# Substitutions in a minibinder against a Sel1 repeat protein

A phenylalanine, set in one helix with a glutamate and two tyrosines, marked the binding site on the target, a Sel1 repeat family protein from Gammaproteobacteria. The binder was a 66-residue helical miniprotein. All structures and changes in binding described here came from computation, and none was measured.

Target sequence: MNFIIKLLRKLSNKPKRLNPEIYQLVAEGSREALIIYVTYCNMHHQEKFDYKLYHKGLLASVEQGNVDSLYEIGYFHANGLMEFPQDYKQAINYFLKAAEQNHSSAMNYLALFHYKGLGVEADEQTMRAWYEKSASLGNADALSNLGNIYTEGLGVELDYVKAKDYFLMAAEKGNANAMNNLSYLYSQGLGVEKDEALADEWLEKAHNTKAEQPVKLGIMNS

Starting binder: MALLRAMRAIVNEGDDDVVEYEGTPEERDAHAYLRLLLRQEPPAVRRAIRAEMRKILREHPDEAYV

A model of the two together, with the target as the first chain:
Amino acid sequence: MNFIIKLLRKLSNKPKRLNPEIYQLVAEGSREALIIYVTYCNMHHQEKFDYKLYHKGLLASVEQGNVDSLYEIGYFHANGLMEFPQDYKQAINYFLKAAEQNHSSAMNYLALFHYKGLGVEADEQTMRAWYEKSASLGNADALSNLGNIYTEGLGVELDYVKAKDYFLMAAEKGNANAMNNLSYLYSQGLGVEKDEALADEWLEKAHNTKAEQPVKLGIMNS
Amino acid sequence: MALLRAMRAIVNEGDDDVVEYEGTPEERDAHAYLRLLLRQEPPAVRRAIRAEMRKILREHPDEAYV
Repeated sequence: MNFIIKLLRKLSNKPKRLNPEIYQLVAEGSREALIIYVTYCNMHHQEKFDYKLYHKGLLASVEQGNVDSLYEIGYFHANGLMEFPQDYKQAINYFLKAAEQNHSSAMNYLALFHYKGLGVEADEQTMRAWYEKSASLGNADALSNLGNIYTEGLGVELDYVKAKDYFLMAAEKGNANAMNNLSYLYSQGLGVEKDEALADEWLEKAHNTKAEQPVKLGIMNS
Repeated sequence: MALLRAMRAIVNEGDDDVVEYEGTPEERDAHAYLRLLLRQEPPAVRRAIRAEMRKILREHPDEAYV
């Protein structure tokens, strides 16, 4: 069972006070302790969240080489969260460090930043290069975004056949947006022979995946 | 509880949605942190987590008054 699922189950049953050793483990940068502490404090309003302790723990985790903590600091700077100031240049710095360690979601943020010109000059070739690197690591969201790139011709010549191939790879990894886009391609005969039955199958798969998003073309980073 | 409220929002949100979550800074942080945890998982795992969130919410149908 996934760690997050186990944690949510345990905490939903109104957990007791945290083991005092957890606070020391947070300060020392234990990744699991950091997750437990934040989630517990979100569940239990009796204890105020200590942002100084949390920031110290995150930085200690980074010093130990934890790539997920690098990504999280980047994410907090990108969005101005957890008492980190919104700062796209700082976000890029942390995402680059995470990407150096093959963190594919950090690469997706770097791609998005180059698409939108956030903290950097907009550059669709750099955007695509980052999504390609993330996709090469099996990131389903990056594969779906490459599909979108080829349906829109963003820095490339429009190519529905390439888009379909990328959407297929993303859909096989469970990406519901890619399933919706496959449905659209088959319903319109874009890069494929028009096939309403297959379009309906992909649409049903997307709904059963519970993505809940309407069919649309867009680039979103995870 | 901020966690259960965040779960209620997240089970109705798509993975790629741009979400402005209304609440105190603490409540916004809670929602954003839970989405962050989800986004670190593959889509199939995210679906499993959302399914578990729905089960938990059914077990706590109105914790907004707690």

The binder's second helix placed Tyr33 and Leu36 against that phenylalanine, target Phe76. Its first helix lay by target Asn42 and Met43, and its third ran along target Ile4, Ile5 and Leu8. Each mutant was made from the current lead, initially the starting binder, and compared with it. All substitutions were in the binder.

## L36Y, R47S and I56D

With L36Y, R47S and I56D, predicted affinity decreased, and the mutant was dropped. No reliable pose emerged, so only the old contacts could be read. Leu36 had packed against target Tyr71, Glu72, Tyr75 and Phe76, Arg47 had hydrogen-bonded to the target's Gly174 backbone, and Ile56 had rested on target Leu8, Arg9 and Ser12. Crowding by tyrosine or a charge beside Leu8 could have been responsible.

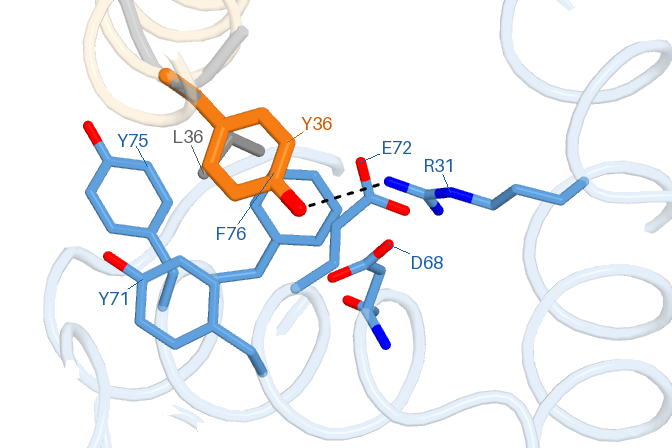
L36Y near target Tyr71, Glu72, Tyr75 and Phe76, with the old side chain in gray, the new one in orange and target residues in blue. Throughout, dashed lines are the polar contacts of just the one model drawn; some don't hold up in repeat predictions, and the text doesn't count them.

## E26A and R39N

E26A with R39N was predicted to be harmless but brought no gain, so the lead stayed. Glu26 had lacked a steady partner, and alanine only grazed target Tyr51. Asn39 gave up arginine's salt bridge to target Asp141 and brushed target Ser105. That bridge therefore seemed dispensable, perhaps because water competes well for exposed charges.

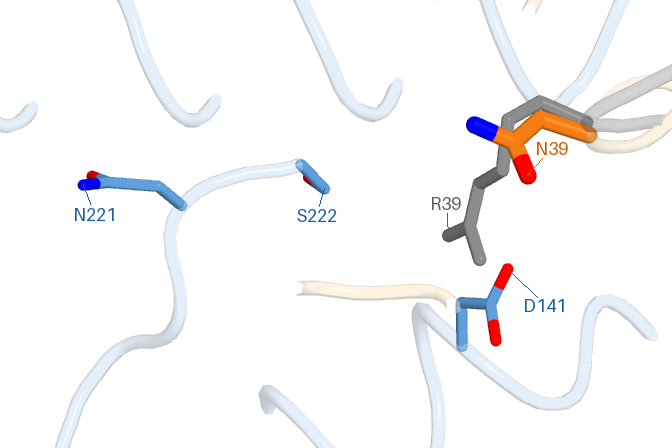
R39N with target Asp141, Asn221 and Ser222.

## D17E

D17E left predicted affinity essentially unchanged and was not kept. Neither acid made a lasting target contact from this loop, so the extra methylene apparently had little to offer. Binder Glu59 lost its salt bridge to target Arg9 without evident cost.

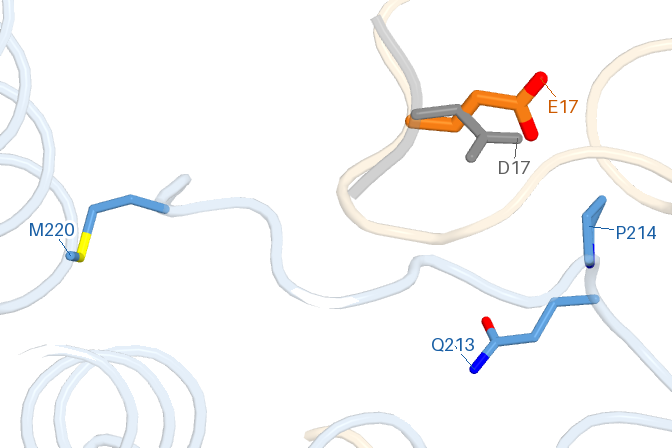
D17E with target Gln213, Pro214 and Met220.

## A2R and L36V

The mutant carrying A2R and L36V came out level in the prediction and was set aside. Where Ala2 had hardly reached the target, arginine hydrogen-bonded to its Asn42 and its Cys41 backbone. The shorter Val36 kept target Tyr71, Glu72 and Tyr75 but lost Phe76, as did binder Tyr33. A gain at one position may have offset a loss at the other.

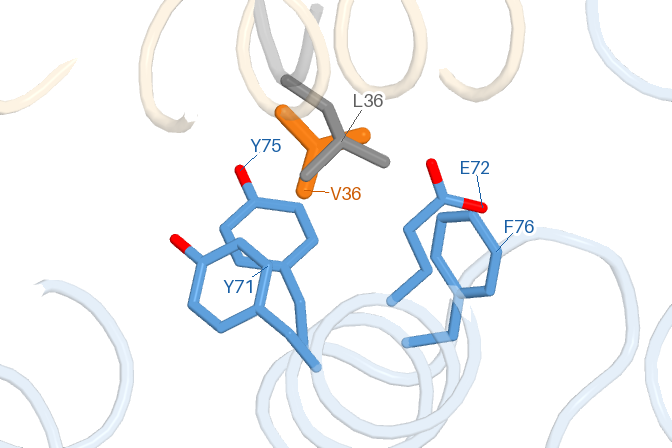
L36V with target Tyr71, Glu72, Tyr75 and Phe76.

## A2H

A2H performed about as well as the current lead in silico and did not replace it. Histidine packed against target Asn42 and His45 and made a backbone hydrogen bond with Asn42, while binder Pro43 slipped off target Ala140. Extra contact at this end of the binder did not by itself improve the prediction.

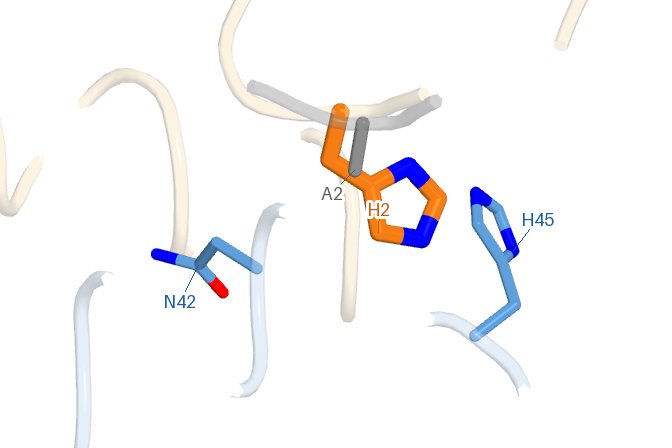
A2H with target Asn42 and His45.

## R46E and R47Y

Predicted affinity held steady with R46E and R47Y, which were not carried forward. In the third helix, Glu46 lost arginine's salt bridge to target Asp141, and Tyr47 left target Gly174 and Thr209 for Glu212. The pose shifted, and binder Asp16 no longer sat near the like charge of Asp141. Relief of that repulsion may have compensated for the losses.

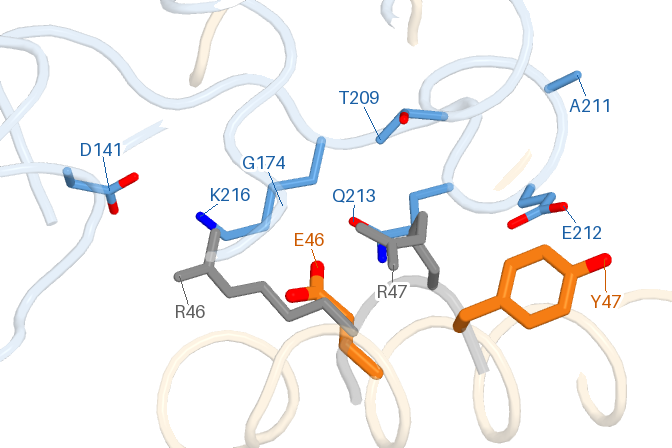
R46E and R47Y with target Asp141, Gly174, Thr209 and Glu212.

## R5K, D16G and R39D

R5K, D16G and R39D together came out ahead in the prediction, and this mutant became the current lead. Position 5 had no steady contact before or after. Gly16 gave up a hydrogen bond to target Asn177 but removed a carboxylate from beside target Asp141. Asp39 lost the salt bridge to Asp141 and only skimmed target Ser105. Elsewhere, binder Ala2 gained a backbone hydrogen bond with target Asn42, and Leu4 settled on target Met43. Reduced repulsion at position 16 was a plausible contributor, but no substitution was isolated.

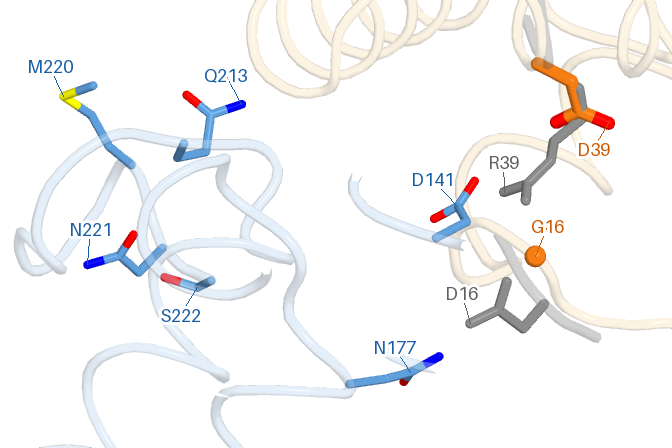
R39D and D16G with target Asp141 and Asn177.

## L4V, Y33R and L37F

Combining L4V, Y33R and L37F was predicted to be very harmful, and the mutant was discarded. Its pose was too uncertain to interpret. All three original residues had covered nonpolar parts of the target: Leu4 on Met43, Tyr33 on Val38 and Phe76, and Leu37 on Ile4 and Ile35. Burying arginine in place of an aromatic ring seemed a likely cost, although the bulkier Phe37 or shorter Val4 could have shared the blame.

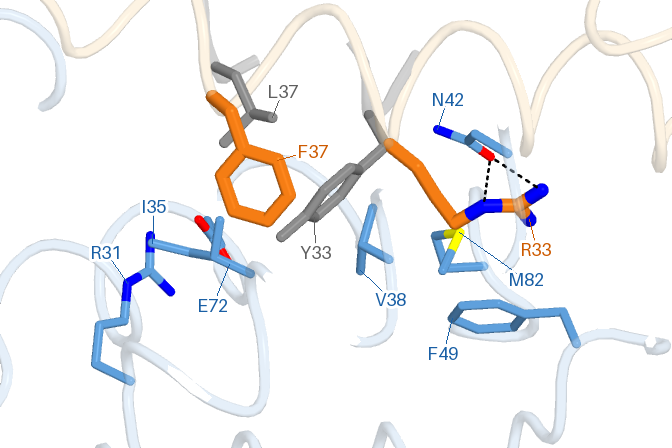
Y33R and L37F with target Arg31, Ile35, Val38 and Glu72.

## L36M

L36M produced a large increase in predicted affinity and gave a new lead. Methionine retained leucine's packing on target Glu72, Tyr75 and Phe76 but released Tyr71, while binder Glu52 gained target Leu8. The contacts alone did not explain so large an effect. An unbranched, flexible chain with a polarizable sulfur may have fitted the aromatic rings better than leucine or valine, without tyrosine's bulk.

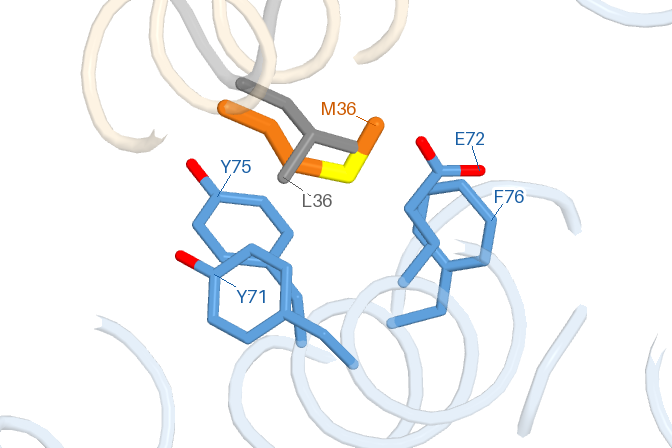
L36M with target Tyr71, Glu72, Tyr75 and Phe76.

## M1P, L3M and A44R

The M1P, L3M and A44R mutant underperformed in silico and was not retained. Pro1 packed on target Met43 and His45 but lost methionine's backbone hydrogen bond to His45. Met3 preserved leucine's contacts and added target Thr39. Arg44, replacing an unengaged alanine, reached the target's Glu172 backbone, while binder Arg47 let go of target Gly174. The lost hydrogen bonds may have outweighed the additions.

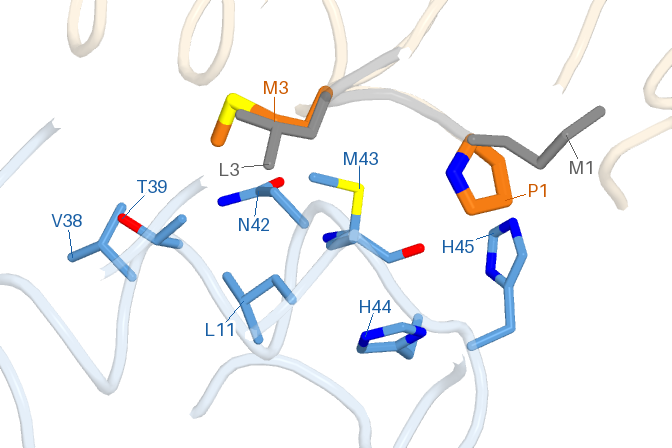
L3M and M1P with target Thr39, Asn42, Met43 and His45.

## L4F, R35Q and A51S

L4F, R35Q and A51S made no appreciable difference to predicted affinity, so the lead stood. Phe4 lay on target Met43 as leucine had, suggesting room for a ring but little reward. Position 35 only grazed target Tyr75 with either side chain, and Ser51 lost alanine's faint touch on target Glu212.

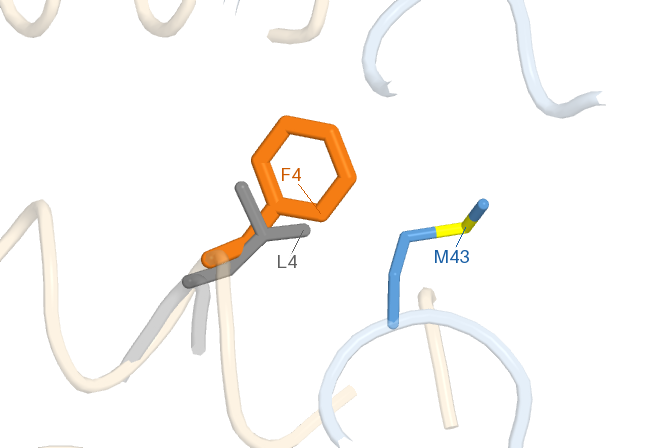
L4F with target Met43.

## A32G and V45E

A32G with V45E was predicted to be helpful, and both entered the current lead. Gly32 kept its backbone hydrogen bond to target Tyr75 but no longer packed on target Leu81. Glu45 retained valine's packing on target Asn2 and added a hydrogen bond, a natural match of carboxylate and amide. Binder Tyr33 also gained target Ile35, and Glu41 gained target Ile4. Losing the methyl may have let the second helix settle closer, but the two effects were not separated.

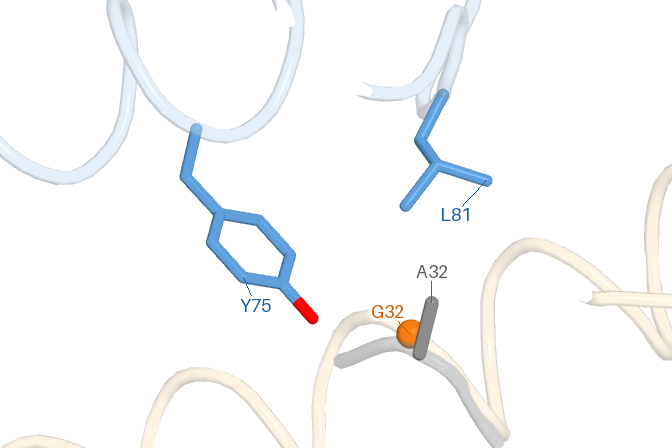
A32G with target Tyr75 and Leu81.

## L3M, L4Y and A44R

L3M, L4Y and A44R matched the current lead in silico and were not adopted. Met3 reproduced leucine's contacts with target Thr39, Asn42 and Met43, and Tyr4 stayed on Met43. Arg44 added hydrogen bonds to the target backbone at Glu172 and Lys173. Because L3M and A44R were tolerated here, suspicion for the earlier decrease fell on M1P, although the lead had changed in between.

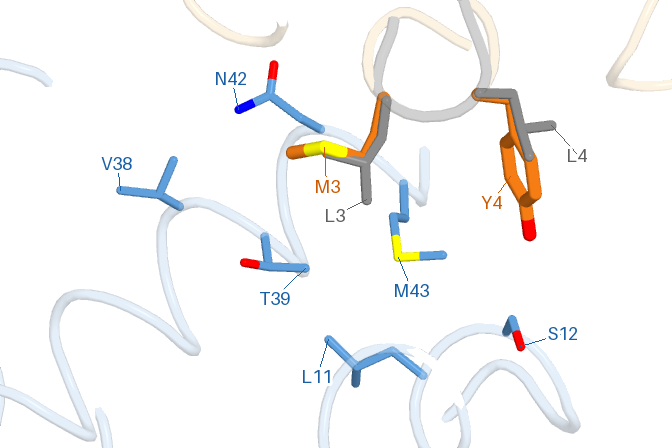
L3M and L4Y with target Thr39, Asn42 and Met43.

## D39R and P43L

Predicted affinity fell with D39R and P43L, and both were dropped. Arg39 restored the salt bridge to target Asp141 in place of a backbone hydrogen bond to target Ser105. Leu43 touched target Ala140, Gly174 and Asn175 just as proline had, while binder Leu37 lost target Ile4. Proline's rigidity at the start of the third helix may have mattered, and the restored bridge did not rescue the pair.

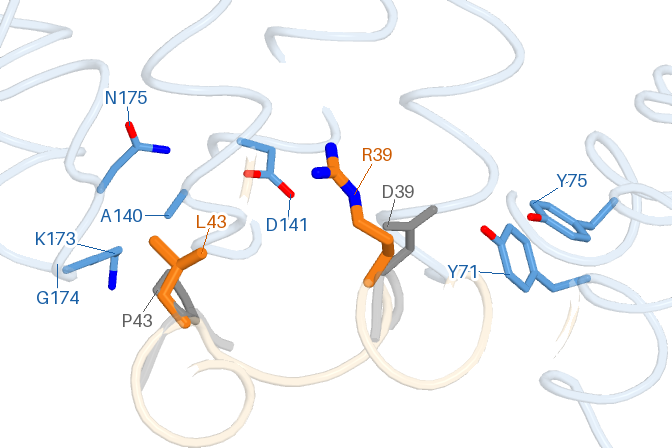
P43L and D39R with target Ala140, Asp141, Gly174 and Asn175.

## R47K and M53P

The R47K and M53P mutant finished far behind in the prediction and was rejected. Lys47 moved its hydrogen bond from the target's Gly174 backbone to that of Asn208. Pro53 still touched target Leu8, but binder Ile56 lost Leu8, Leu3 lost target Thr39, and Leu4 lost target Met43. Proline lacks the amide hydrogen needed in mid-helix, so distortion of the third helix was the likelier cause.

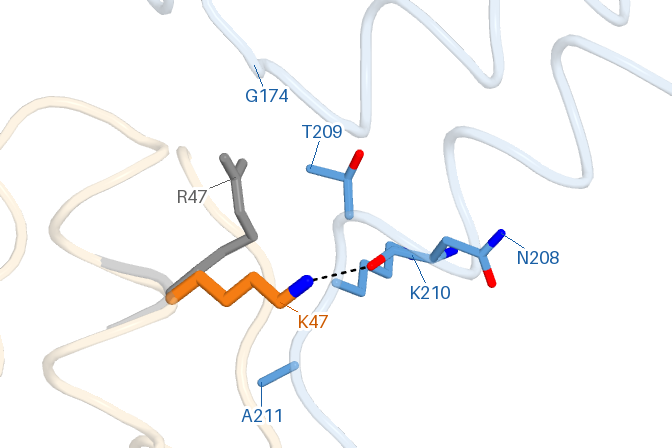
R47K with target Gly174, Asn208, Thr209 and Ala211.

## D17K, R28Y and I56Y

D17K, R28Y and I56Y were jointly predicted to be harmful, leaving the lead in place. Asp17 had by then formed a salt bridge with target Lys216, which lysine could not keep. Position 28 remained barely in reach of target Leu81. Tyr56 stayed on target Ser12 but exchanged Leu8 for Leu11 and Met43. Either the charge reversal or the departure from Leu8 could have explained the decrease.

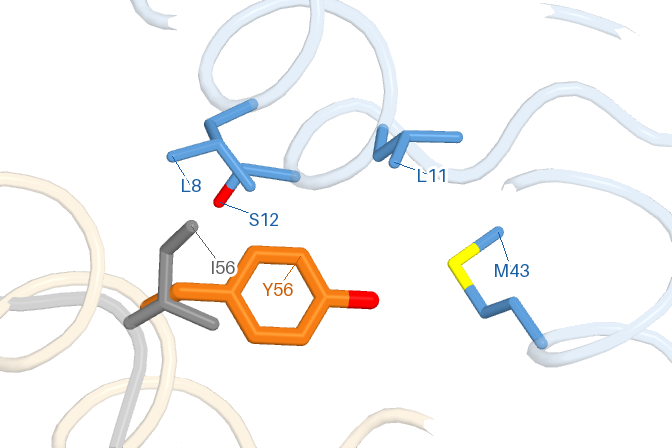
I56Y with target Leu8, Leu11, Ser12 and Met43.

## L3I, R46H and E59D

With L3I, R46H and E59D, the binder came out behind in the prediction, and the substitutions were not kept. The β-branched Ile3 still packed on target Asn42 and Met43 but lost Thr39 and the backbone hydrogen bond with Asn42. His46 lost the salt bridge to target Asp141, and Asp59 lost a marginal contact with target Ser12. Since an earlier mutant had tolerated losing the Arg46 bridge, L3I was a reasonable suspect, though an unconfirmed one.

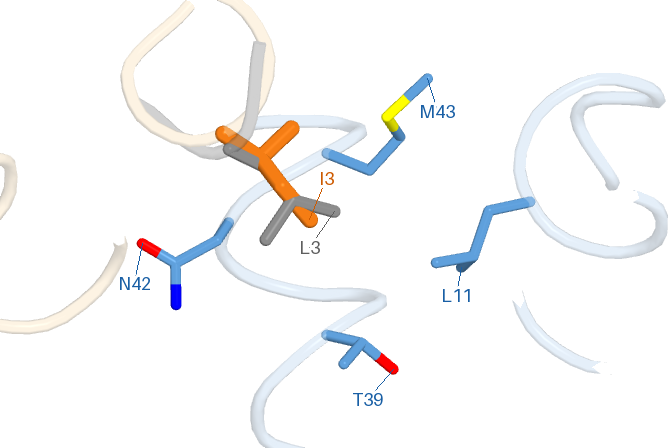
L3I with target Thr39, Asn42 and Met43.

## The final design

The best design carried R5K, D16G, A32G, L36M, R39D and V45E. It far outperformed the starting binder in silico, and its interface was modelled with confidence.

Final binder: MALLKAMRAIVNEGDGDVVEYEGTPEERDAHGYLRMLLDQEPPAERRAIRAEMRKILREHPDEAYV

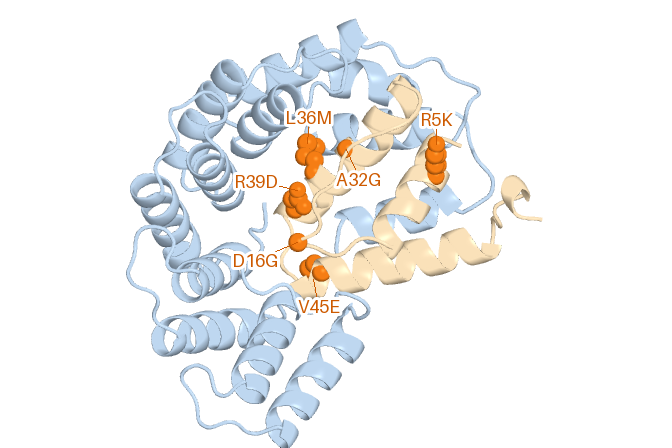
The final complex, with the target in pale blue, the binder in pale orange and side chains that differ from the start as orange spheres.

## What the predictions favored for this target

The clearest preference was for methionine at binder position 36, against target Glu72, Tyr75 and Phe76, the only gain traced to a single substitution. Around it, the favored designs kept an aromatic Tyr33 and aliphatic Leu37 over target Ile35 and its nonpolar neighbors. Ile49, Met53 and Ile56 covered the target's first helix, while leucine or methionine at position 3 packed by target Asn42 and Met43. Position 4 accepted leucine or an aromatic ring.

At the polar margins, the predictions favored Gly16, which removed an acid near target Asp141, along with Asp39, and Glu45 facing target Asn2 together with Gly32. Each was supported only as part of a group. Arginine bridges to Asp141 appeared optional, and extra contacts from positions 2 and 44 brought no evident benefit.

The predictions argued against proline inside the third helix, charges on the nonpolar patches at positions 33 and 56, and, more tentatively, replacing Pro43, reversing the charge of Asp17 or placing isoleucine at position 3. All these cautions rested on mutants with several substitutions.